Biochemist: The target is a response regulator receiver domain protein from Microscilla.

Target sequence: MATGEILLIEDNEDDVLLTKRALRKHHIKSKVVVACNGKEGLDYLLGKNGKQKLSPMLTLLDLNLPIMGGLDVLEALQRYEQPINCPIIVLTTSDNEEDIASCYRLGAHSYVQKPMDLTQFMELIRYLAIYWLALNKPYPVVEGGAPDI

Starting binder: QKKKKKKKKKLEKKILKDLKKLFKLYEKAEKAKKENDSKEAYKAVYEAIRRTQNRFERNVQKFIKESSGEDASVFVDKMFEIAKEMNSKQ

This is the structural model for those sequences.
């Protein structure tokens, strides 16, 4: 499997810890970069405000973030002239159909509801890593922006 | 209980079939890019990927949510083996 960086945009310290544990337990060696709010996550993806631009193999994005919410992150990315070349997976507690539709319209590659059960959560993270890292191919432009190929 | 187990096994088979399909579709997209196929052909492959991925993701989440931790782990192990097999064929 390919190695690289995983960007985790999540303000909940327990969920950050659980995500890192799930990856380590299943021998996924990718480095996890954590952004504790949407603005920090966006700055990593765009290389702004003193952050060196990150090209992660996978971005996990929560919608409920302080300072800048996850939908606002997706909207800002869609306005950016150069498409982000990484899969953006929304990982959130919300099962609201309007949020799901908005995320896909704004170019999210996947929408995943966080399960309440710890073991289910860890296996969900493992599946996401296996699937998205195993592809190891140039990824199509996010939904809402046509592929620029 | 037996009805639920049979229904869940059908869901598992559907998920694993879609996983293999996604690997093949991504391979097709890569080939189309290398051969400079038309935008229409490439767009059609991407639309098939998007549709199949949406179905796959929803079904995986449903399967894991309806599974014990042990059953979920066994299922994700099967996904790992398929991903490994599909990558070795490329």
């Amino acid at each position: 499997m390919a190695t690289g960086e995983i960007l985790l945009i999540e303000d909940n310290e327990d969920d950050v810890l659980l995500t890192k544990r799930a990856l380590r337990k299943h021998h996924i060696k990718s480095k996890v970069v954590v952004a504790c709010n949407g603005k920090e996550g966006l700055d990593y993806l765009l290389g702004k405000n003193g952050k060196q631009k990150l090209s992660p193999m996978l971005t996990l994005l929560d919608l409920n973030l302080p300072i800048m919410g996850g939908l606002d992150v997706l909207e800002a990315l869609q306005r950016y002239e150069q498409p982000i070349n990484c899969p953006i997976i929304v990982l959130t507690t919300s099962d609201n159909e309007e949020d799901i539709a908005s995320c896909y319209r704004l170019g999210a590659h996947s929408y995943v509801q966080k399960p309440m059960d710890l073991t289910q959560f860890m296996e969900l993270i493992r599946y996401l890593a296996i699937y998205w890292l195993a592809l190891n191919k140039p990824y199509p432009v996010v939904e809402g922006g046509a592929p620029d190929i | 209980q037996k009805k639920k187990k049979k229904k869940k096994k059908k869901l598992e088979k559907k998920i694993l079939k879609d996983l293999k399909k996604l690997f093949k579709l991504y391979e097709k997209a890569e080939k189309a890019k290398k051969e400079n196929d038309s935008k229409e052909a490439y767009k059609a492959v991407y639309e098939a990927i998007r549709r199949t991925q949406n179905r796959f993701e929803r079904n995986v989440q449903k399967f894991i949510k309806e599974s014990s931790g042990e059953d979920a782990s066994v299922f994700v192990d099967k996904m790992f083996e398929i991903a490994k097999e599909m990558n070795s064929k490329q």

All structures and outcomes here are computed rather than measured, with each change judged by how a prediction model scores the interface.

The first round changes binder tyrosine 26 to phenylalanine, glutamate 57 to serine and valine 76 to leucine. What happens?

Structural biologist: On the target, Tyr26 rests against Leu135, Tyr139 and Pro140, Glu57 hydrogen-bonds to Ser110, and Val76 touches Glu123, Arg126 and Tyr127. The variant ranks higher and becomes the parent sequence. The binder shifts: Phe26 meets target Asn136 and Lys137, Ser57 bonds to Ser110 and Tyr127, and Leu76 keeps valine's partners. The new seating may fit better, but no single substitution can take the credit.

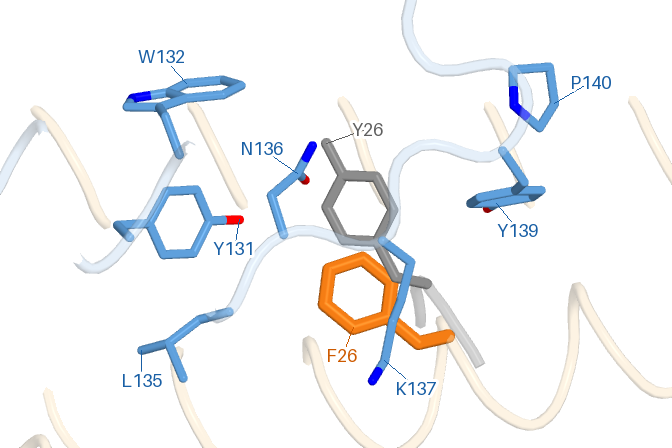
Tyrosine 26 to phenylalanine, with the old side chain gray, the new one orange, and target residues including Leu135, Asn136 and Lys137 blue. These views use one predicted model apiece and draw its polar contacts as dashes; only those that persist from model to model count as bonds in the text.

Biochemist: What about glutamine 53 to asparagine, in the binder's second helix?

Structural biologist: Gln53 hydrogen-bonds to target Tyr131 and Asn136 and lies against the Tyr131 ring. Computed binding goes down, so glutamine stays. Asn53 still bonds to Tyr131, but trades the other contacts for Trp132 and the His109 backbone. The shorter amide probably fits this aromatic patch less well.

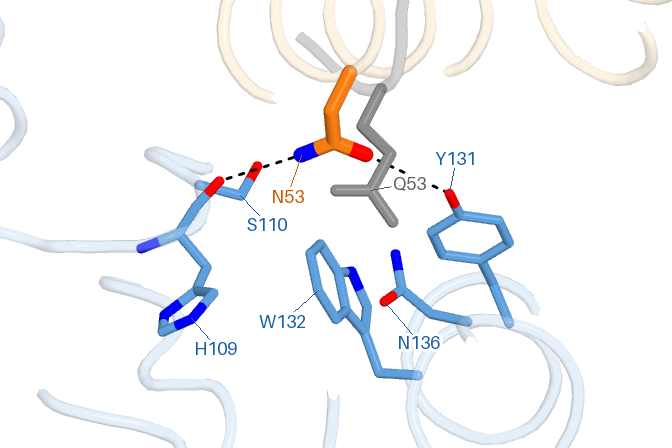
Glutamine 53 to asparagine, near target His109, Tyr131, Trp132 and Asn136.

Biochemist: And arginine 50 to lysine, in the same helix?

Structural biologist: Arg50 only grazes target Tyr104. The ranking is essentially unchanged, and the parent sequence stands. Lys50 finds no lasting partner, so there seems little to lose in this pose.

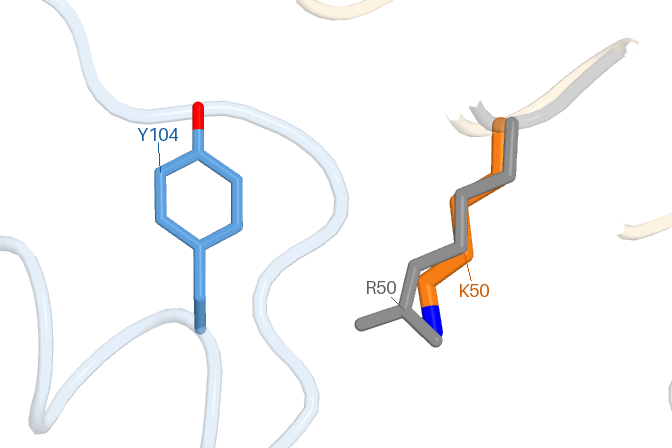
Arginine 50 to lysine, with target Tyr104.

Biochemist: How does asparagine 54 to arginine fare?

Structural biologist: Asn54 sits against target Tyr104. The substitution is computed to be favorable and is carried forward. Arg54 keeps that partner, while binder Tyr46 picks up target Ile149 and Gln53 picks up Trp132. A long, positively charged side chain may suit the tyrosine ring better than a short amide.

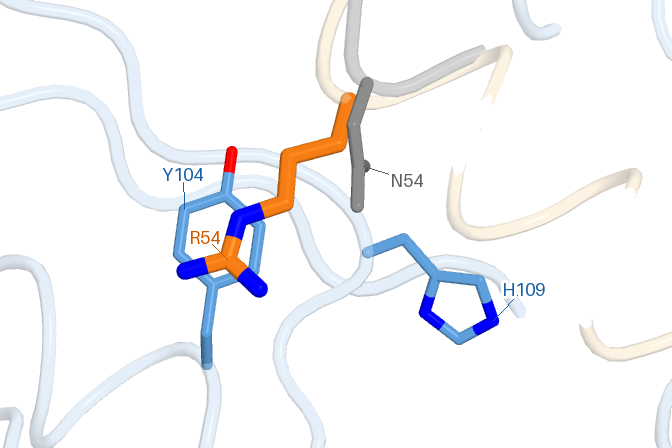
Asparagine 54 to arginine, beside target Tyr104 and His109.

Biochemist: What does phenylalanine 80 to isoleucine do in the third helix?

Structural biologist: Phe80 spans target Arg126, Ile130 and Leu135. The score hardly moves, and phenylalanine stays. Ile80 reaches only Ile130, and a few contacts elsewhere lapse, so the ring's wider coverage appears dispensable.

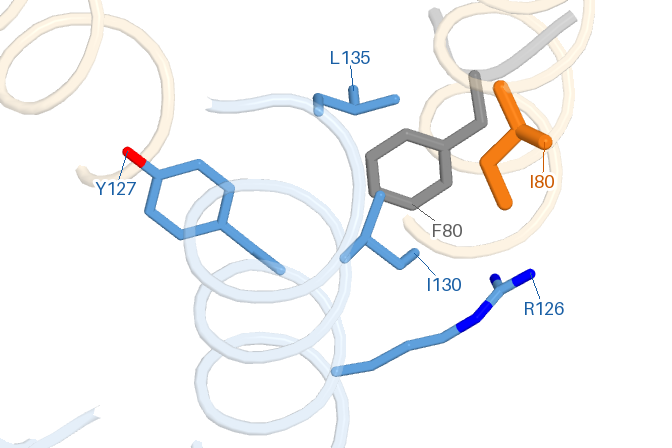
Phenylalanine 80 to isoleucine, facing target Arg126, Ile130 and Leu135.

Biochemist: Take lysine 5 to glutamate with glutamate 30 to aspartate.

Structural biologist: Both lie in the first helix, without consistent target contact. The pair ranks level with the parent sequence and is dropped. Neither replacement engages the target, which probably explains the indifference.

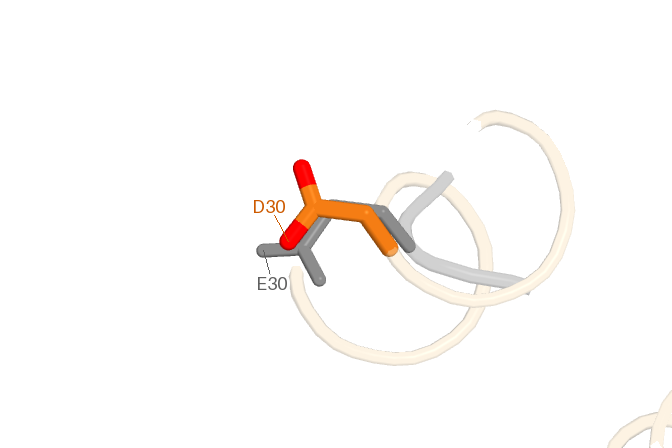
Glutamate 30 to aspartate, with no target residue near enough to draw.

Biochemist: Now phenylalanine 80 to threonine, alanine 83 to valine and glutamine 90 to alanine?

Structural biologist: Phe80 covers target Arg126, Ile130 and Leu135, Ala83 also touches Leu135, and the terminal Gln90 hydrogen-bonds to Lys137. There is no clear predicted gain or loss, so none is kept. Thr80 and Ala90 only brush the target, and Val83 meets Ala134. Binder Phe26 and Leu76 take up target Leu135 and Ile130 respectively, perhaps compensating for the missing ring.

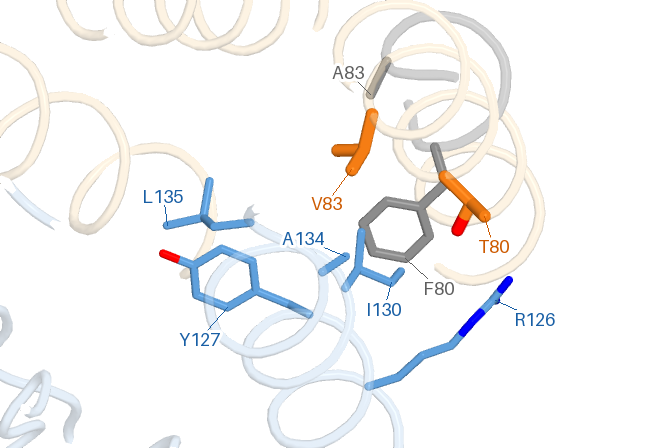
Phenylalanine 80 to threonine and alanine 83 to valine, near target Ile130, Ala134 and Leu135.

Biochemist: What comes of tyrosine 42 to arginine, glutamine 61 to arginine and aspartate 77 to serine?

Structural biologist: Tyr42 skims target Tyr139 and Val142. Gln61 touches Val112 and hydrogen-bonds to the backbone of Tyr111 and Gln113, all in a target strand, and Asp77 forms a salt bridge with Arg126. This variant is far inferior by the score and is discarded. Arg61 lies against Val112 and Gln113 without the backbone bonds, Ser77 hydrogen-bonds to Arg126, and Arg42 grazes Val142. Arginine's bulk and charge may be awkward beside the strand, though the three effects cannot be separated.

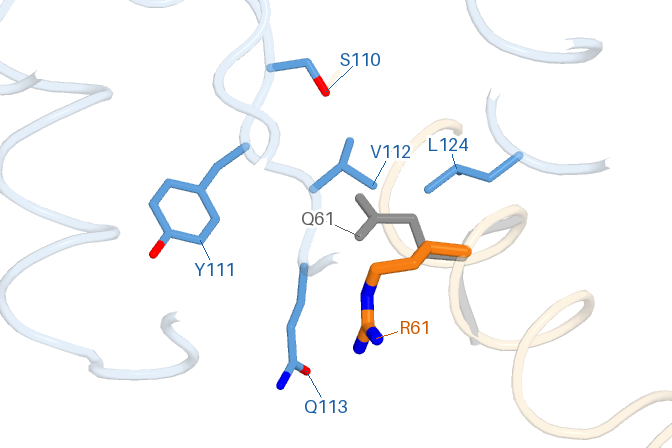
Glutamine 61 to arginine, beside target Tyr111, Val112 and Gln113.

Biochemist: Back in the first helix, what about alanine 29 to leucine with lysine 33 to valine?

Structural biologist: Neither original residue has a regular target partner. Computed binding holds steady, and the parent sequence is retained. Leu29 reaches target Tyr139 and Pro140, and Val33 reaches Pro140 and Val142. Extra hydrophobic contact with this loop apparently adds little.

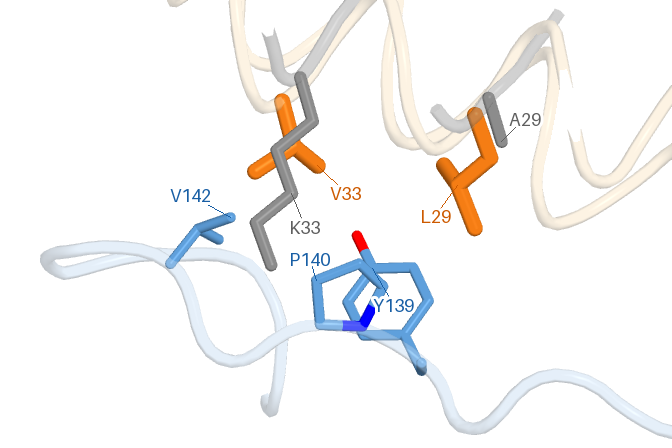
Alanine 29 to leucine and lysine 33 to valine, by target Tyr139, Pro140 and Val142.

Biochemist: And lysine 43 to aspartate with glutamine 61 to serine?

Structural biologist: Lys43 touches target Pro147, and Gln61 bonds to the strand's backbone. The result is about even, so neither is adopted. Asp43 hydrogen-bonds to target Tyr139, while Ser61 makes only glancing contact with Val112 and Leu124. New bonds, including binder Lys65 to target Gln113, may compensate. Losing the bonds from Gln61 is therefore not always costly.

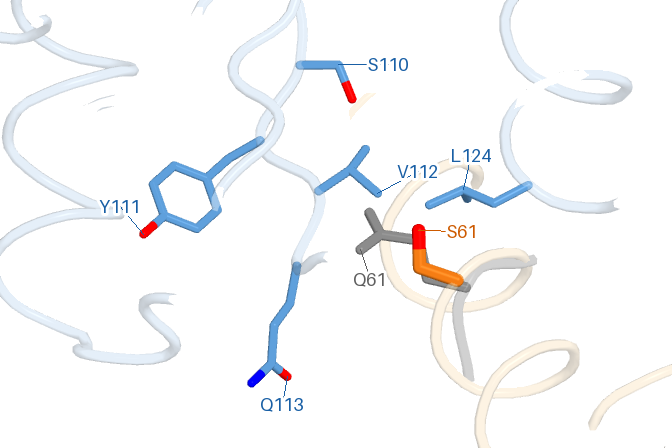
Glutamine 61 to serine, near target Val112, Gln113 and Leu124.

Biochemist: Does lysine 65 to arginine matter, at the end of the second helix?

Structural biologist: Lys65 hydrogen-bonds to target Gln120 through its backbone. The two versions rank alike, and lysine stays. Arg65 makes the same bond, as expected of a contact that uses the main chain.

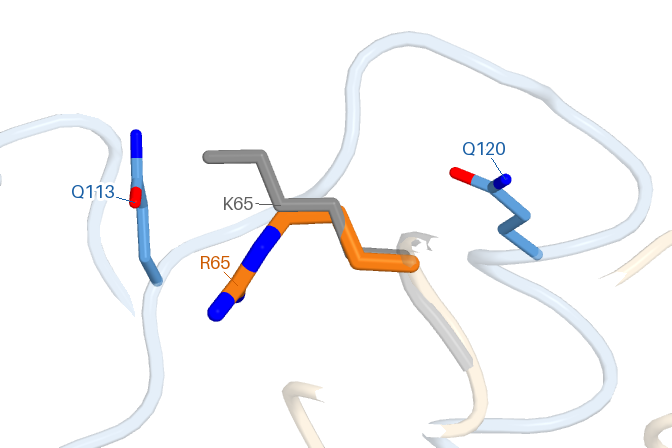
Lysine 65 to arginine, with target Gln113 and Gln120.

Biochemist: What about leucine 22 to methionine?

Structural biologist: Leu22, in the first helix, leans on target Tyr131. The substitution is computed to be neutral and is not kept. Met22 meets the same ring, so a similarly sized hydrophobic residue seems to serve equally.

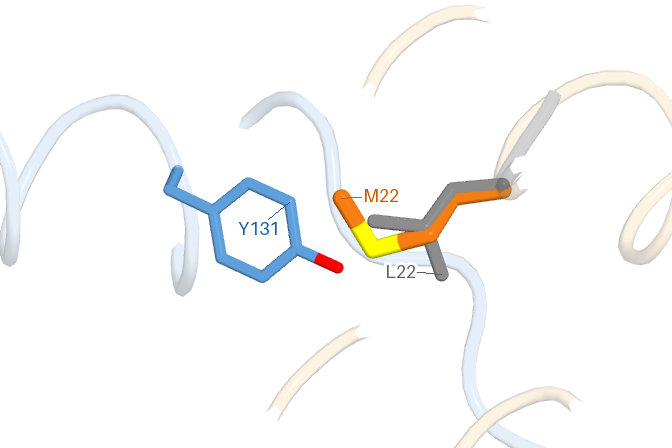
Leucine 22 to methionine, against target Tyr131.

Biochemist: And aspartate 77 to threonine?

Structural biologist: Asp77 pairs its charge with target Arg126. The score shows no real change, leaving aspartate in place. Thr77 hydrogen-bonds to that arginine, suggesting that a neutral polar partner is enough.

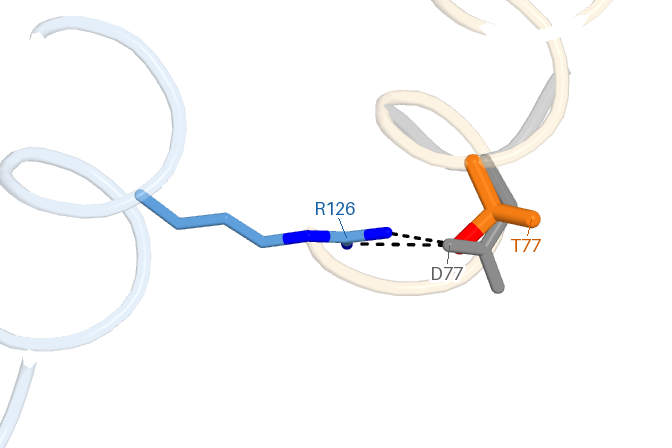
Aspartate 77 to threonine, opposite target Arg126.

Biochemist: How do isoleucine 64 to phenylalanine and lysine 65 to leucine fare together?

Structural biologist: Ile64 nestles against target Gln120 and Leu124, and both binder residues bond to Gln120 through their backbones. The predicted loss is large, and the pair is rejected. Phe64 keeps its bond and contacts target Glu123, Leu124 and Tyr127, but Leu65 loses its bond, and binder Gln61 lets go of the strand's backbone. The bulky ring may displace this end of the helix, although the leucine could also be responsible.

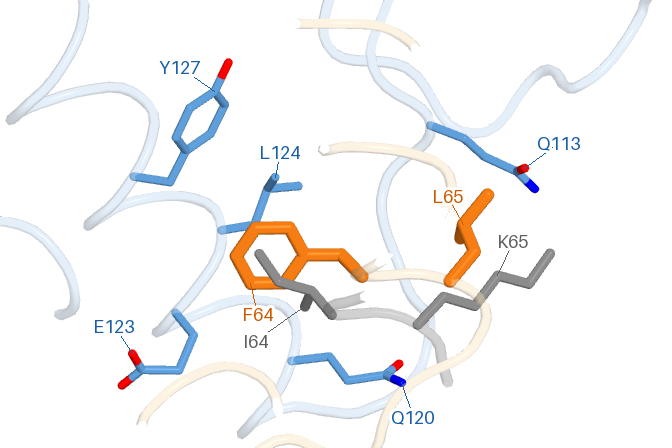
Isoleucine 64 to phenylalanine and lysine 65 to leucine, near target Gln120, Leu124 and Tyr127.

Biochemist: Take leucine 22 to threonine, isoleucine 49 to leucine and aspartate 77 to glutamine.

Structural biologist: Leu22 rests on target Tyr131, Ile49 in the second helix grazes Tyr139, and Asp77 has its salt bridge to Arg126. The variant ranks lower and is set aside. Thr22 nearly loses Tyr131, Leu49 settles against Tyr139, and Gln77 hydrogen-bonds to Arg126. Binder Phe80 also loses target Leu135. Since 77 tolerates a neutral threonine, weaker hydrophobic cover from 22 is a plausible cause, but it is not isolated.

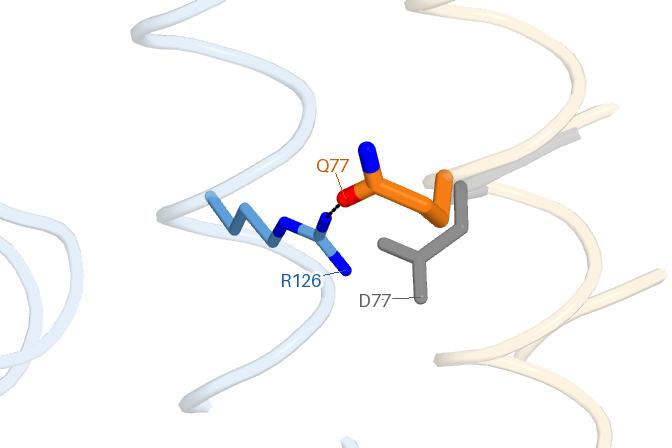
Aspartate 77 to glutamine, with target Arg126.

Biochemist: What happens with glutamine 1 to asparagine and tyrosine 42 to isoleucine?

Structural biologist: Gln1, at the binder's tip, has no stable target contact, and Tyr42 only skims target Tyr139 and Val142. Computed binding goes up, making this the new parent sequence. Neither new residue holds the target, so direct contacts do not explain it. Binder Arg50 now bonds to the target's Pro140 backbone and touches Val141, while Gln53 lies against Tyr131 and gives up Asn136. Removing the tyrosine may let that target loop settle differently.

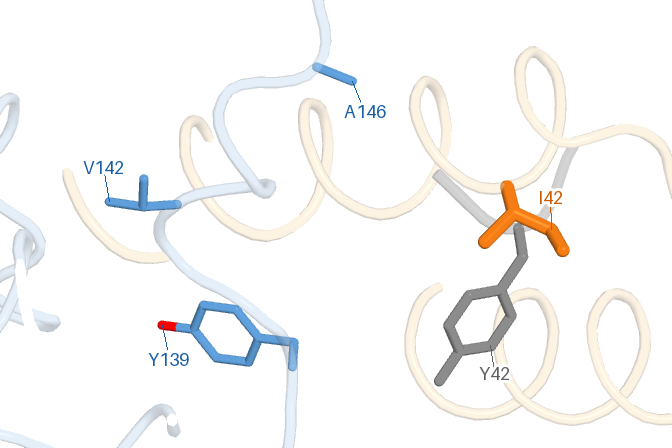
Tyrosine 42 to isoleucine, near target Tyr139, Val142 and Ala146.

Biochemist: And asparagine 36 to glycine, in a binder loop?

Structural biologist: Asn36 does not engage the target. The ranking stays about where it is, and asparagine remains. Gly36 is equally detached, and a new bond from binder Asn87 to target Lys137 brings no evident benefit.

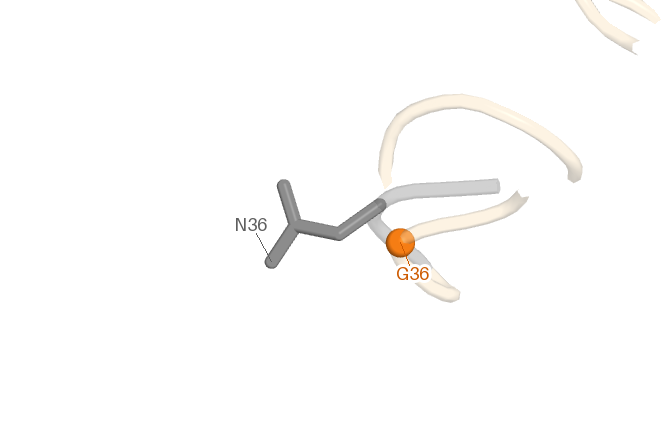
Asparagine 36 to glycine, with no target residue close enough to show.

Biochemist: What does glutamate 30 to aspartate do alone?

Structural biologist: Glu30 still lacks a consistent target partner. Computed binding is effectively the same, so the parent sequence stands. Asp30 finds no partner either, and shortening an unengaged side chain presumably matters little.

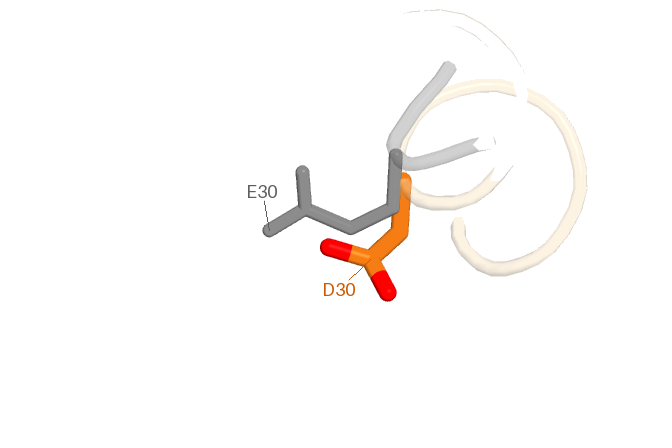
Glutamate 30 to aspartate, with no target residue within drawing range.

Biochemist: And glutamate 30 to aspartate combined with glutamine 53 to asparagine?

Structural biologist: Glu30 is free of the target, while Gln53 hydrogen-bonds to target Tyr131 and lies against it and Trp132. The combination is computed to be strongly unfavorable and is dropped. Asp30 gains a salt bridge to target Lys137, but Asn53 loses Tyr131, keeping Trp132 and bonding to the His109 backbone. Binder Phe26 and Arg50 also lose contacts with the target loop. The separate substitutions point to Asn53 as the likelier cause, though the pairing may deepen the loss.

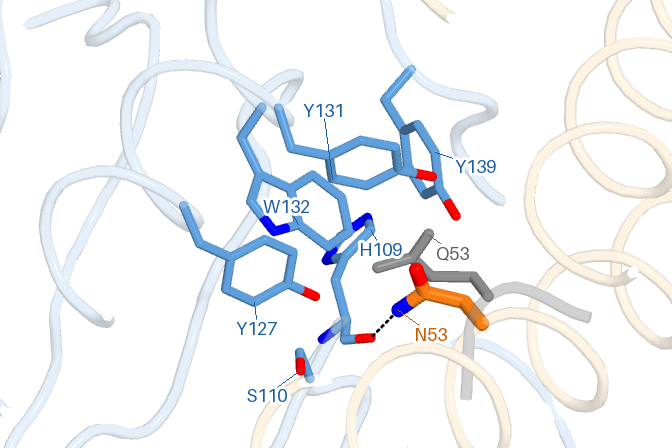
Glutamine 53 to asparagine, among target His109, Tyr131 and Trp132.

Biochemist: Which design ranks best overall?

Structural biologist: The one carrying Asn1, Phe26, Ile42, Arg54, Ser57 and Leu76. It is far superior to the start by the score, and its interface is predicted with confidence.

Final binder: NKKKKKKKKKLEKKILKDLKKLFKLFEKAEKAKKENDSKEAIKAVYEAIRRTQRRFSRNVQKFIKESSGEDASVFLDKMFEIAKEMNSKQ

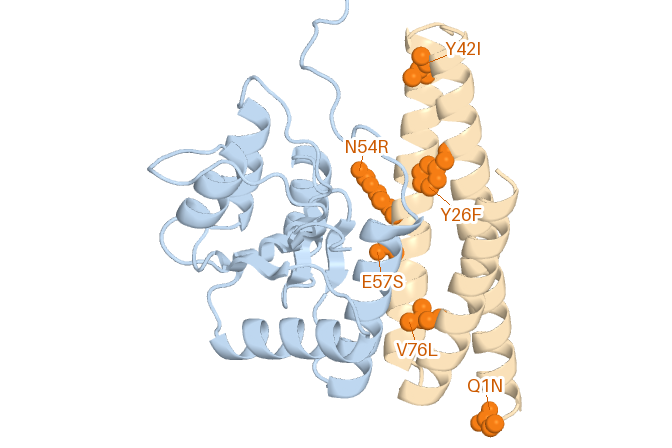
The final complex, with the target pale blue, the binder pale orange, and side chains that differ from the start as orange spheres.

Biochemist: So what does this target want from a binder?

Structural biologist: The predictions favor hydrophobic cover along the target helix bearing Leu124, Tyr127, Tyr131 and Leu135, supplied by binder Phe23, Phe56, Val60, Ile64, Leu76 and Phe80. Of these, 80 tolerates smaller residues, and 23, 56 and 60 are untested. The clearest individual preferences are glutamine over asparagine at 53, against target Tyr131 and Trp132, and arginine over asparagine at 54, against Tyr104.

Polar contacts complete the modelled interface: binder Ser57 with target Ser110, Gln61 with the strand's backbone, and aspartate or threonine at 77 with Arg126. Binder Phe26, Tyr46 and Arg50 line the target loop from Asn136 to Val141. Phe26, Ile42, Ser57 and Leu76 are favored only as parts of combined changes.

The predictions argue against asparagine at 53 and, less surely because the changes are bundled, against arginine at 61, phenylalanine at 64 with leucine at 65, and threonine at 22, where leucine or methionine serves. Simply adding hydrophobic contacts at 29 and 33 brings no predicted gain.